# Side-chain changes in a minibinder for a bacterial polyketide cyclase/dehydrase

A lysine on a short loop between two strands marks one side of the site on the target, a bacterial polyketide cyclase/dehydrase. Across from it lie a helix and a glycine-rich loop. The binder is a helical protein of 78 residues. All structures and binding outcomes here come from computational prediction rather than measurement.

Target sequence: MTKVSVSASMPVRPDQAWATASDLSRFGEWLALHEGWRGDVPSEIKTGTVLTSVISVKGLRNRITWSVTSYDPPNGMTLSGEGKAGVKALLELKLRPDGDGAKGELDVEFTGPGMFGPISAAVGRTLKGDLHKSLEKLAQLVD

Starting binder: SPADAEFLAEVGFLALFASGDEDNRPRFAEKAREIVRKHPQYADLVEPLRKLLGVTDPERIAAFLESVQRKVAERARQ

Predicted structure:
């Protein structure tokens, strides 16, 4: 298992940041791993919504089926994903008030065969860098 | 070492994603060549990755990654 947590300051309040952060059609503008959605993409998200995406890491694709397990606008959402070959992911986005703006946090758990020891640590470092850049792009988008 | 960590991350992603999408076949070969170019000292550890293309059995993937980690650690002690 690999766990990664990143955070960044947002220049707008949580409800304003949420409008961009929860817009599935805009994920490709900020979320570095997101290559695209497959199948129908609903206009509204709720607990129990099922989504299929293709993520890309190091130029390699994995098709992930996500289930929204928590949806609490404008505070956050949690997606539980399953890919091929035993790949699993848990993604949580959280926004909280921070002065006149917000603090965004993106937590990812990544599970797969052989994901322990030095490989897990190395994979985690790569994911952390990509996810931190993604959250910084989101902060720029909402500004 | 930083180079060993980079190698392990790249091999880890390549092994895990080898069967993640049908469109990975040409991407897999290109990625494998790139890893070998960056880490020629580990070329022999990358070559068996071709046998994982299309493999969804988690135990085979885990066994491969465990072997690679062990062999990198052994060479690092020399």

Each candidate is made from, and compared with, the current lead, initially the starting binder. All changes are in the binder.

Candidate 1 combines p.Phe13Arg, p.Ser19Asp and p.Arg27Gln. Phe13, in helix 1, packs against target Val57, Lys58, Val123, Thr126 and Leu127; Ser19 grazes target Lys84; Arg27 hydrogen-bonds to the target's Gly59 backbone. The set is predicted to destabilize the complex greatly. Arg13 has only a hydrogen bond to target Thr126, Asp19 makes little contact and Gln27 rests on target Gly59. Placing a charge in a largely nonpolar pocket is the likeliest cost.

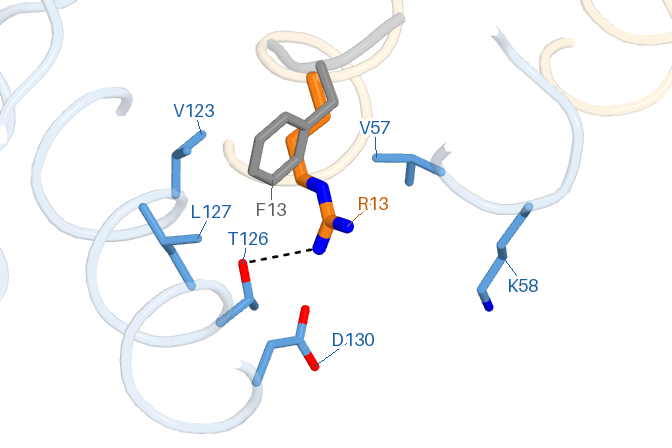
The p.Phe13Arg change near target Val57, Val123, Thr126 and Leu127, with the old side chain gray, the new one orange and target residues blue. The close-ups each come from a single predicted structure, whose polar contacts are dashed; only those that persist from model to model count as bonds in the text.

Candidate 2 carries p.Ala5Glu, early in helix 1, where alanine brushes target Ala122 and Arg125. The predicted effect is neutral, and the current lead stays. Glu5 forms a salt bridge with target Arg125, but a pair at the rim may gain little over interacting with water.

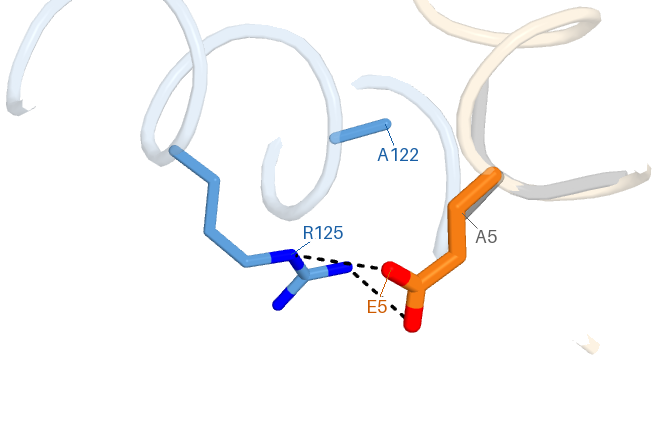
The p.Ala5Glu change with target Ala122 and Arg125.

Candidate 3 introduces p.Ala9Tyr at a helix 1 position resting on target Ala122. It is predicted to bind more weakly. Tyr9 also reaches target Lys58, Val123 and Thr126, while the binder's Phe13 loses target Thr126 and Leu127. The added ring seems to crowd its neighbor out of place.

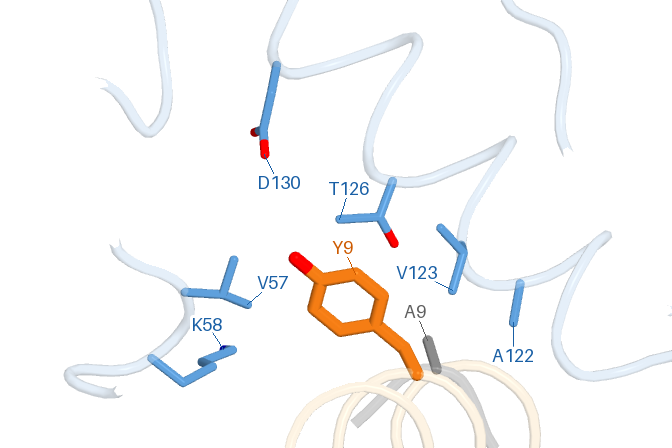
The p.Ala9Tyr change among target Lys58, Ala122, Val123 and Thr126.

Candidate 4 pairs p.Leu8Lys with p.Arg27Lys. Leu8 lies against target Pro118 and Ile119, and Arg27, in helix 2, bonds to the target's Gly59 backbone near the like-charged target Arg61. The pair underperforms in silico. Both lysines preserve the packing or hydrogen bond, so contacts explain little, although a charge may suit the nonpolar surface under position 8 poorly.

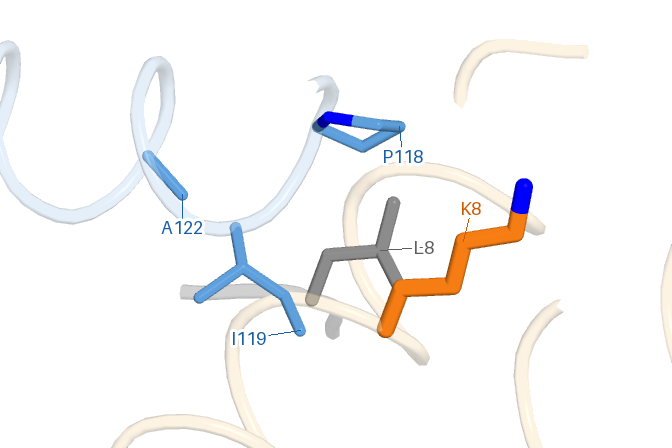
The p.Leu8Lys change with target Pro118, Ile119 and Ala122.

Candidate 5 makes the change p.Gly12Ala in helix 1, where glycine has only marginal contact with target Ile119. This is predicted to stabilize the complex, and the candidate becomes the current lead. Ala12 lightly touches target Ile119 and Val123, and the binder's Phe17 gains target Val87. Alanine favors a helix more than glycine does, so it probably steadies this segment while filling a small gap.

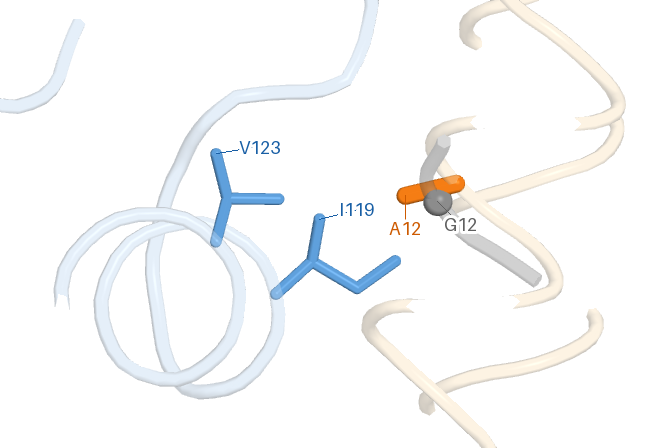
The p.Gly12Ala change with target Ile119 and Val123.

Candidate 6 joins p.Phe17Asn and p.Ile61Glu. Phe17, late in helix 1, packs on target Ile55, Val57, Leu60, Arg61, Asn62 and Val87; Ile61, in helix 4, covers target Pro113. The predicted effect is strongly negative. Asn17 hydrogen-bonds to target Asn62 and the Arg61 backbone but packs only on Leu60, while Glu61 stays on target Pro113. The new polar bonds apparently cannot replace a buried ring.

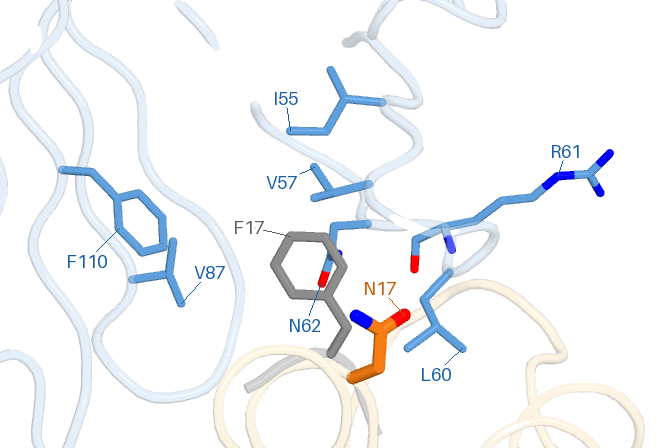
The p.Phe17Asn change among target Ile55, Val57, Leu60, Arg61 and Asn62.

Candidate 7 contains p.Ser19Ala, p.Phe28His and p.Lys31Arg. Ser19, in a loop, skims target Lys84 and Ala85. In helix 2, Phe28 skims target Leu60, and Lys31 packs on target Lys58 and Leu60 while bonding to the Lys58 backbone. The combination outperforms in silico, and all three changes are carried forward. Ala19 and His28 remain peripheral, and Arg31 keeps the backbone bond. Elsewhere, the binder's Thr56 and Pro58 gain target Lys84 and Ala85, respectively. A subtle reseating may help, but no single change can be credited.

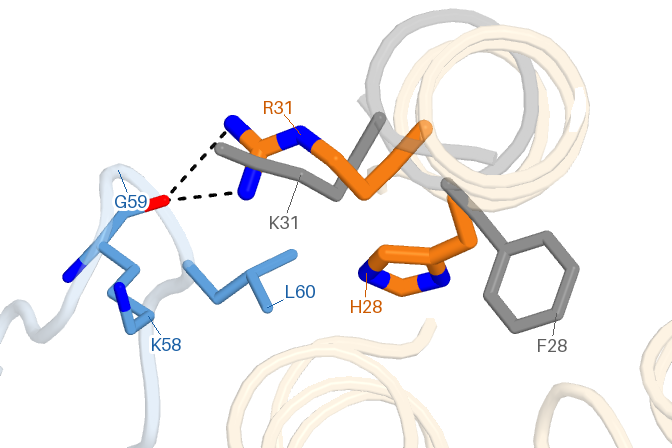
The p.Lys31Arg and p.Phe28His changes with target Lys58, Gly59 and Leu60.

Candidate 8 has p.Arg50Leu in helix 3, where arginine makes no lasting target contact. Predicted binding is essentially unchanged, and the change is not kept. Leucine also stays clear of the target, which probably explains the indifference.

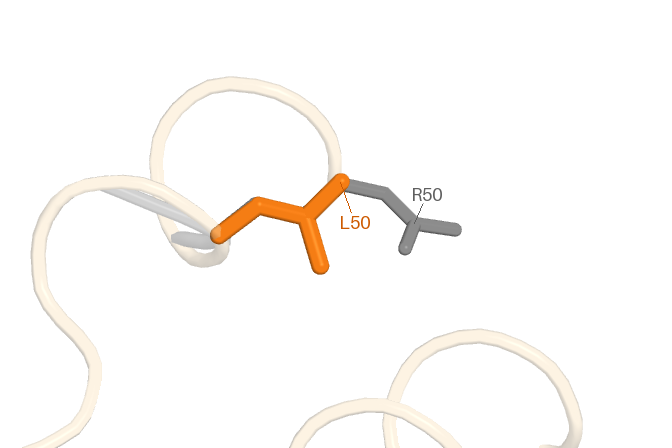
The p.Arg50Leu change, with no target residue close enough to draw.

Candidate 9 groups p.Leu8Met, p.Phe13Asn and p.Ala19Gly. Leu8 sits on target Pro118 and Ile119, Phe13 spans target Val57, Val123, Thr126 and Leu127, and Ala19 grazes target Lys84 and Ala85. Together the changes are expected to reduce affinity sharply. Met8 retains leucine's partners and Gly19 stays marginal, but Asn13 holds only target Val57. Losing the ring's grip on the target helix is the probable cause.

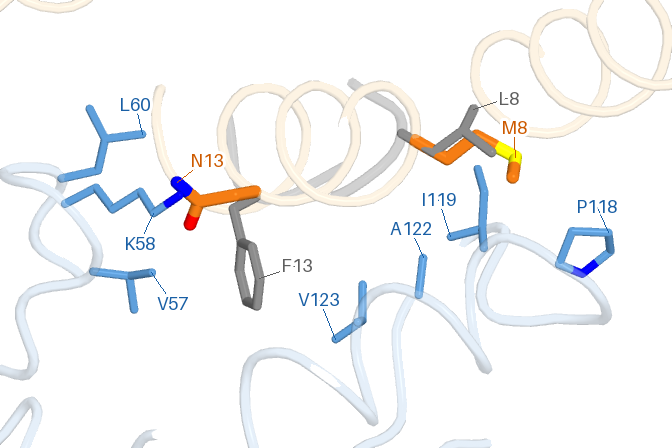
The p.Phe13Asn and p.Leu8Met changes with target Val57, Pro118, Ile119 and Val123.

Candidate 10 combines p.Leu8Ser and p.Phe17Leu. Leu8 covers target Pro118 and Ile119, while Phe17 contacts the target strands from Ile55 to Asn62 and now also Phe110. This binder is predicted to bind far more weakly. Ser8 hardly reaches the target, and Leu17 gives up target Ile55, Arg61 and Phe110, despite a backbone hydrogen bond to Asn62. Both smaller side chains probably leave nonpolar surface uncovered.

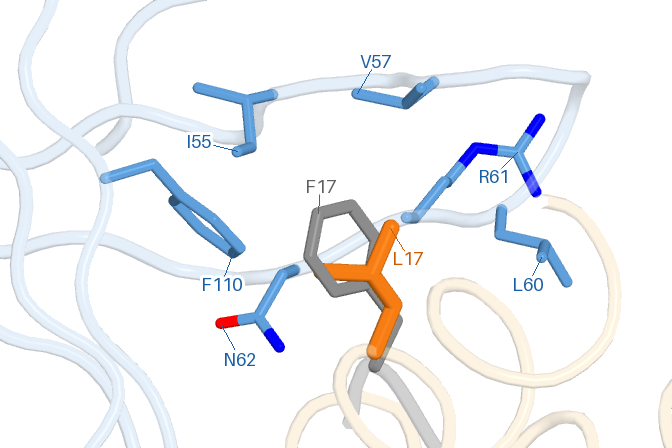
The p.Phe17Leu change among target Ile55, Val57, Leu60, Asn62 and Phe110.

Candidate 11 introduces p.Val55Trp in the loop before helix 4, where valine just reaches target Ala85. The predicted effect is large and negative. Trp55 finds no stable target partner, and the binder's Thr56 and Leu8 lose target Lys84 and Pro118, respectively. The bulky ring may distort the loop and shift the whole binder.

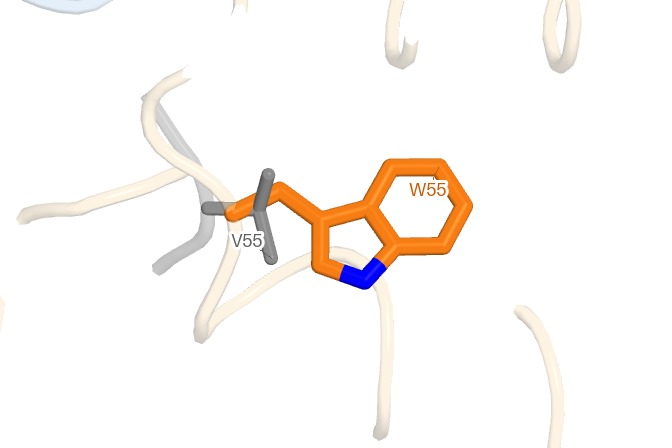
The p.Val55Trp change, with no target residue near enough to show.

Candidate 12 pairs p.Leu16Phe with p.Phe17Tyr. Leu16 packs on target Val87, Phe110 and Pro113, beside Phe17 in its pocket against the target strands. The pair underperforms badly in silico. Phe16 adds target Gly112 and Met115, but Tyr17 loses target Ile55, Arg61 and Phe110. Either the hydroxyl fits the pocket poorly or the adjacent rings compete for room.

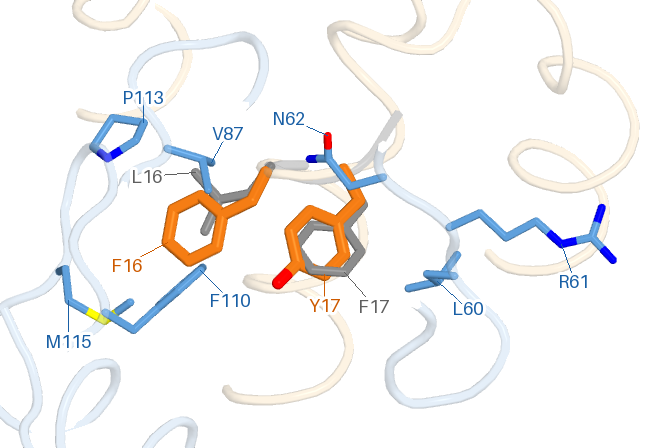
The p.Phe17Tyr and p.Leu16Phe changes with target Leu60, Asn62, Val87, Phe110 and Pro113.

Candidate 13 brings together p.Gly20Asn, p.Ala62Phe and p.Gln69Phe. Gly20 shares a backbone hydrogen bond with target Arg63. In helix 4, Ala62 touches target Pro113, and Gln69 bonds to the backbone of target Phe116 and Ile119. The set is predicted to destabilize the complex severely. Asn20 packs on target Asn62 and Lys84, and both new rings meet target Phe116, but those hydrogen bonds vanish. The binder's Leu8 also leaves target Pro118 and Ile119, suggesting that added bulk pries the surfaces apart.

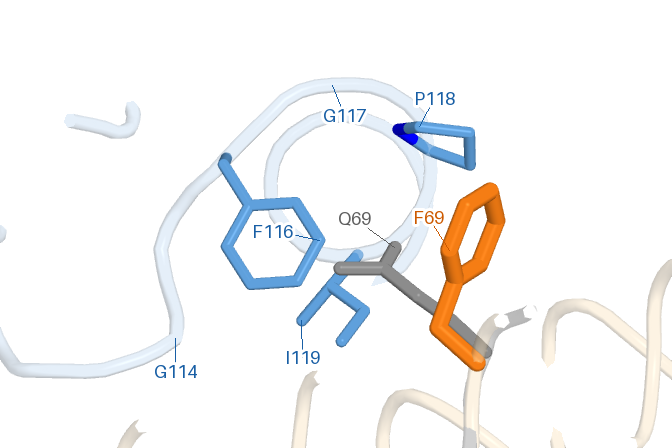
The p.Gln69Phe change with target Phe116, Pro118 and Ile119.

Candidate 14 makes the change p.Glu22Asp in the loop after helix 1, where glutamate only brushes target Lys84. No appreciable change in affinity is predicted, so glutamate stays. Asp22 forms a salt bridge with that lysine, but such a peripheral pair may contribute little.

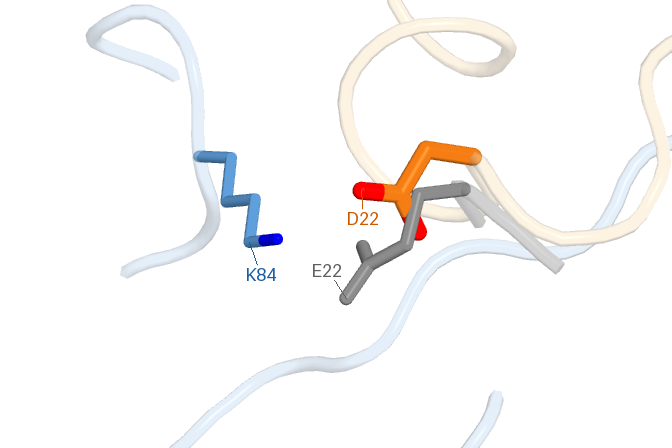
The p.Glu22Asp change with target Lys84.

Candidate 15 contains p.Phe13Tyr, p.Ala62Tyr and p.Gln69Leu. Phe13 occupies its pocket between target Val57 and Leu127, Ala62 meets target Pro113, and Gln69 bonds to the backbone of target Phe116 and Ile119. Much weaker binding is predicted. Tyr13 hydrogen-bonds to target Thr126 but loses Leu127, Tyr62 spreads over target Pro113, Gly114 and Phe116, and Leu69 touches only target Pro118. Poorer pocket packing, crowding and the lost backbone bonds could each contribute.

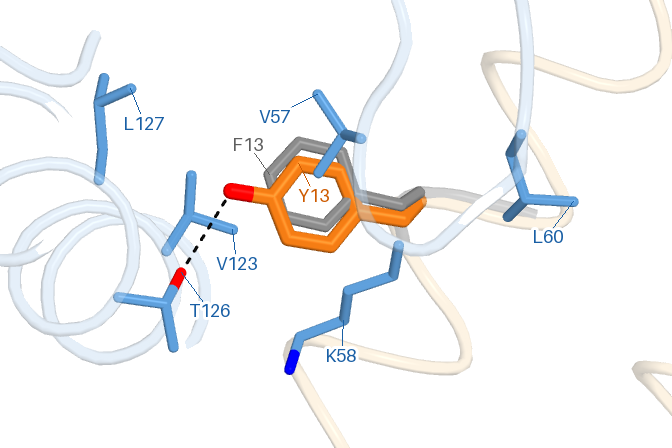
The p.Phe13Tyr change among target Val57, Val123, Thr126 and Leu127.

Candidate 16 couples p.Ala5Glu with p.Lys51Glu. Ala5 grazes target Ala122, and Lys51, in helix 3, has no persistent target contact. The pair is expected to enhance affinity and enters the current lead. Glu5 packs on target Ala122 and Arg125 and forms a salt bridge with the arginine, while Glu51 remains away from the target. Since p.Ala5Glu alone was neutral in an earlier background, the bridge cannot take sole credit. A more negative binder may suit this lysine- and arginine-rich site.

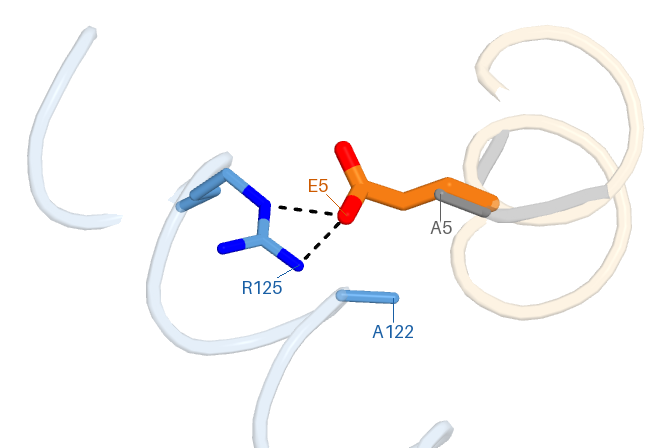
The p.Ala5Glu change beside target Ala122 and Arg125.

Candidate 17 carries p.Glu5His and p.Glu6His, replacing glutamates that form salt bridges with target Arg125 and Lys58, respectively. The predicted effect is negative. His5 barely reaches the target and His6 has no regular partner. Mostly uncharged histidine cannot sustain either bridge, suggesting that the acids are useful at least jointly.

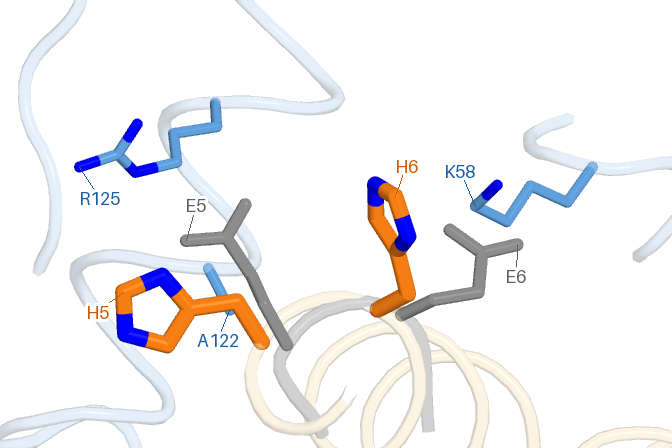
The p.Glu5His and p.Glu6His changes with target Lys58, Ala122 and Arg125.

Candidate 18 combines p.Glu5Leu and p.Ile61Phe. Glu5 pairs with target Arg125, and Ile61 packs on target Pro113. Predicted affinity is greatly reduced. Leu5 only skims the target helix, Phe61 makes no sustained contact, and the binder's Gly20 loses its bond to target Arg63. Because alanine was tolerated at position 5, the missing bridge alone seems insufficient, and a poorly fitting ring may share the blame.

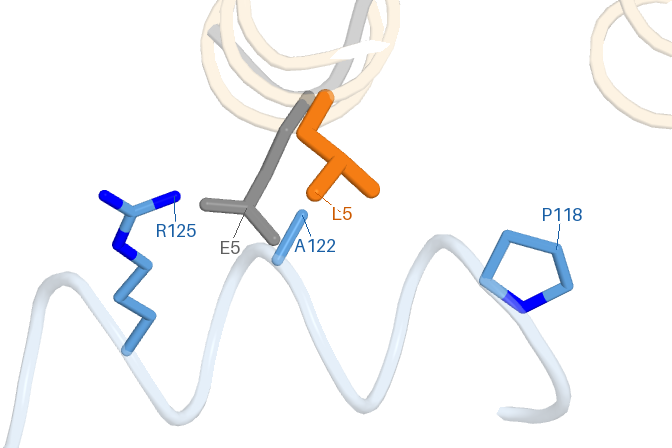
The p.Glu5Leu change with target Pro118, Ala122 and Arg125.

Candidate 19 pairs p.Ala9Gln with p.Ala62Val. Ala9 lies against target Lys58 and Ala122, and Ala62 against target Pro113. It underperforms by a wide margin in silico. Gln9 trades target Lys58 for Val123, Val62 stays on target Pro113, and the binder's Glu10 and Gly20 lose target Lys58 and Arg63, respectively. As with tyrosine, a larger residue at position 9 may disturb close packing, though valine's weaker helix preference could also matter.

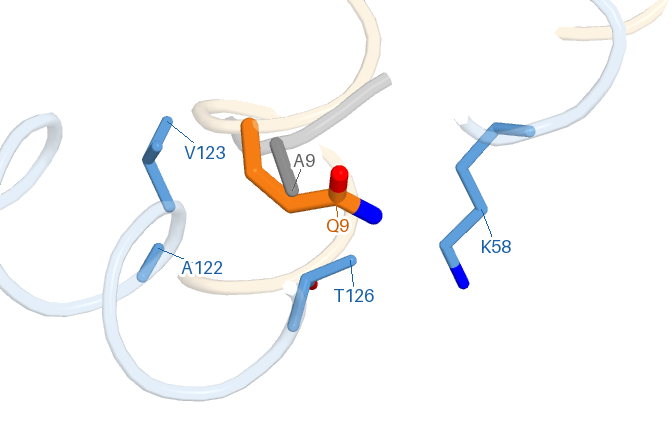
The p.Ala9Gln change among target Lys58, Ala122, Val123 and Thr126.

The best design overall is candidate 16, which carries p.Ala5Glu, p.Gly12Ala, p.Ser19Ala, p.Phe28His, p.Lys31Arg and p.Lys51Glu. It is predicted to bind far more tightly than the starting binder, with a confidently modelled interface.

Final binder: SPADEEFLAEVAFLALFAAGDEDNRPRHAERAREIVRKHPQYADLVEPLRELLGVTDPERIAAFLESVQRKVAERARQ

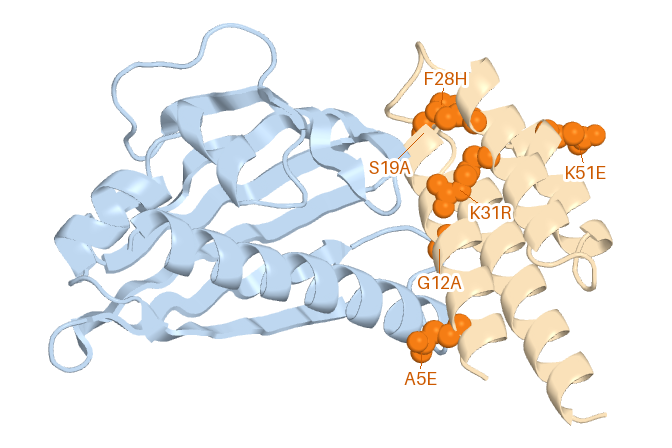
The final complex, with the target pale blue, the binder pale orange and side chains that differ from the start as orange spheres.

The predictions favor a nonpolar face on binder helix 1, anchored by Phe13 between target Val57 and Leu127 and by Phe17 against target Ile55, Leu60 and Phe110. Every candidate replacing either ring fares far worse, although each also carries other changes. Leucines at binder positions 8 and 16 extend this face, and alanine suits the close positions 9 and 12.

Around that core, the favored design places Ile61, Ala62 and Leu65 on the target's glycine-rich loop, and uses Gly20, Arg31 and Gln69 to hydrogen-bond to the target backbone. Its Glu5 and Glu6 face target Arg125 and Lys58, though an added rim salt bridge alone brings no clear predicted gain. The predictions argue against polar or smaller replacements for the two phenylalanines, against bulk at binder positions 9 and 55 and probably 61 and 62, and against trading backbone hydrogen bonds for extra nonpolar contact.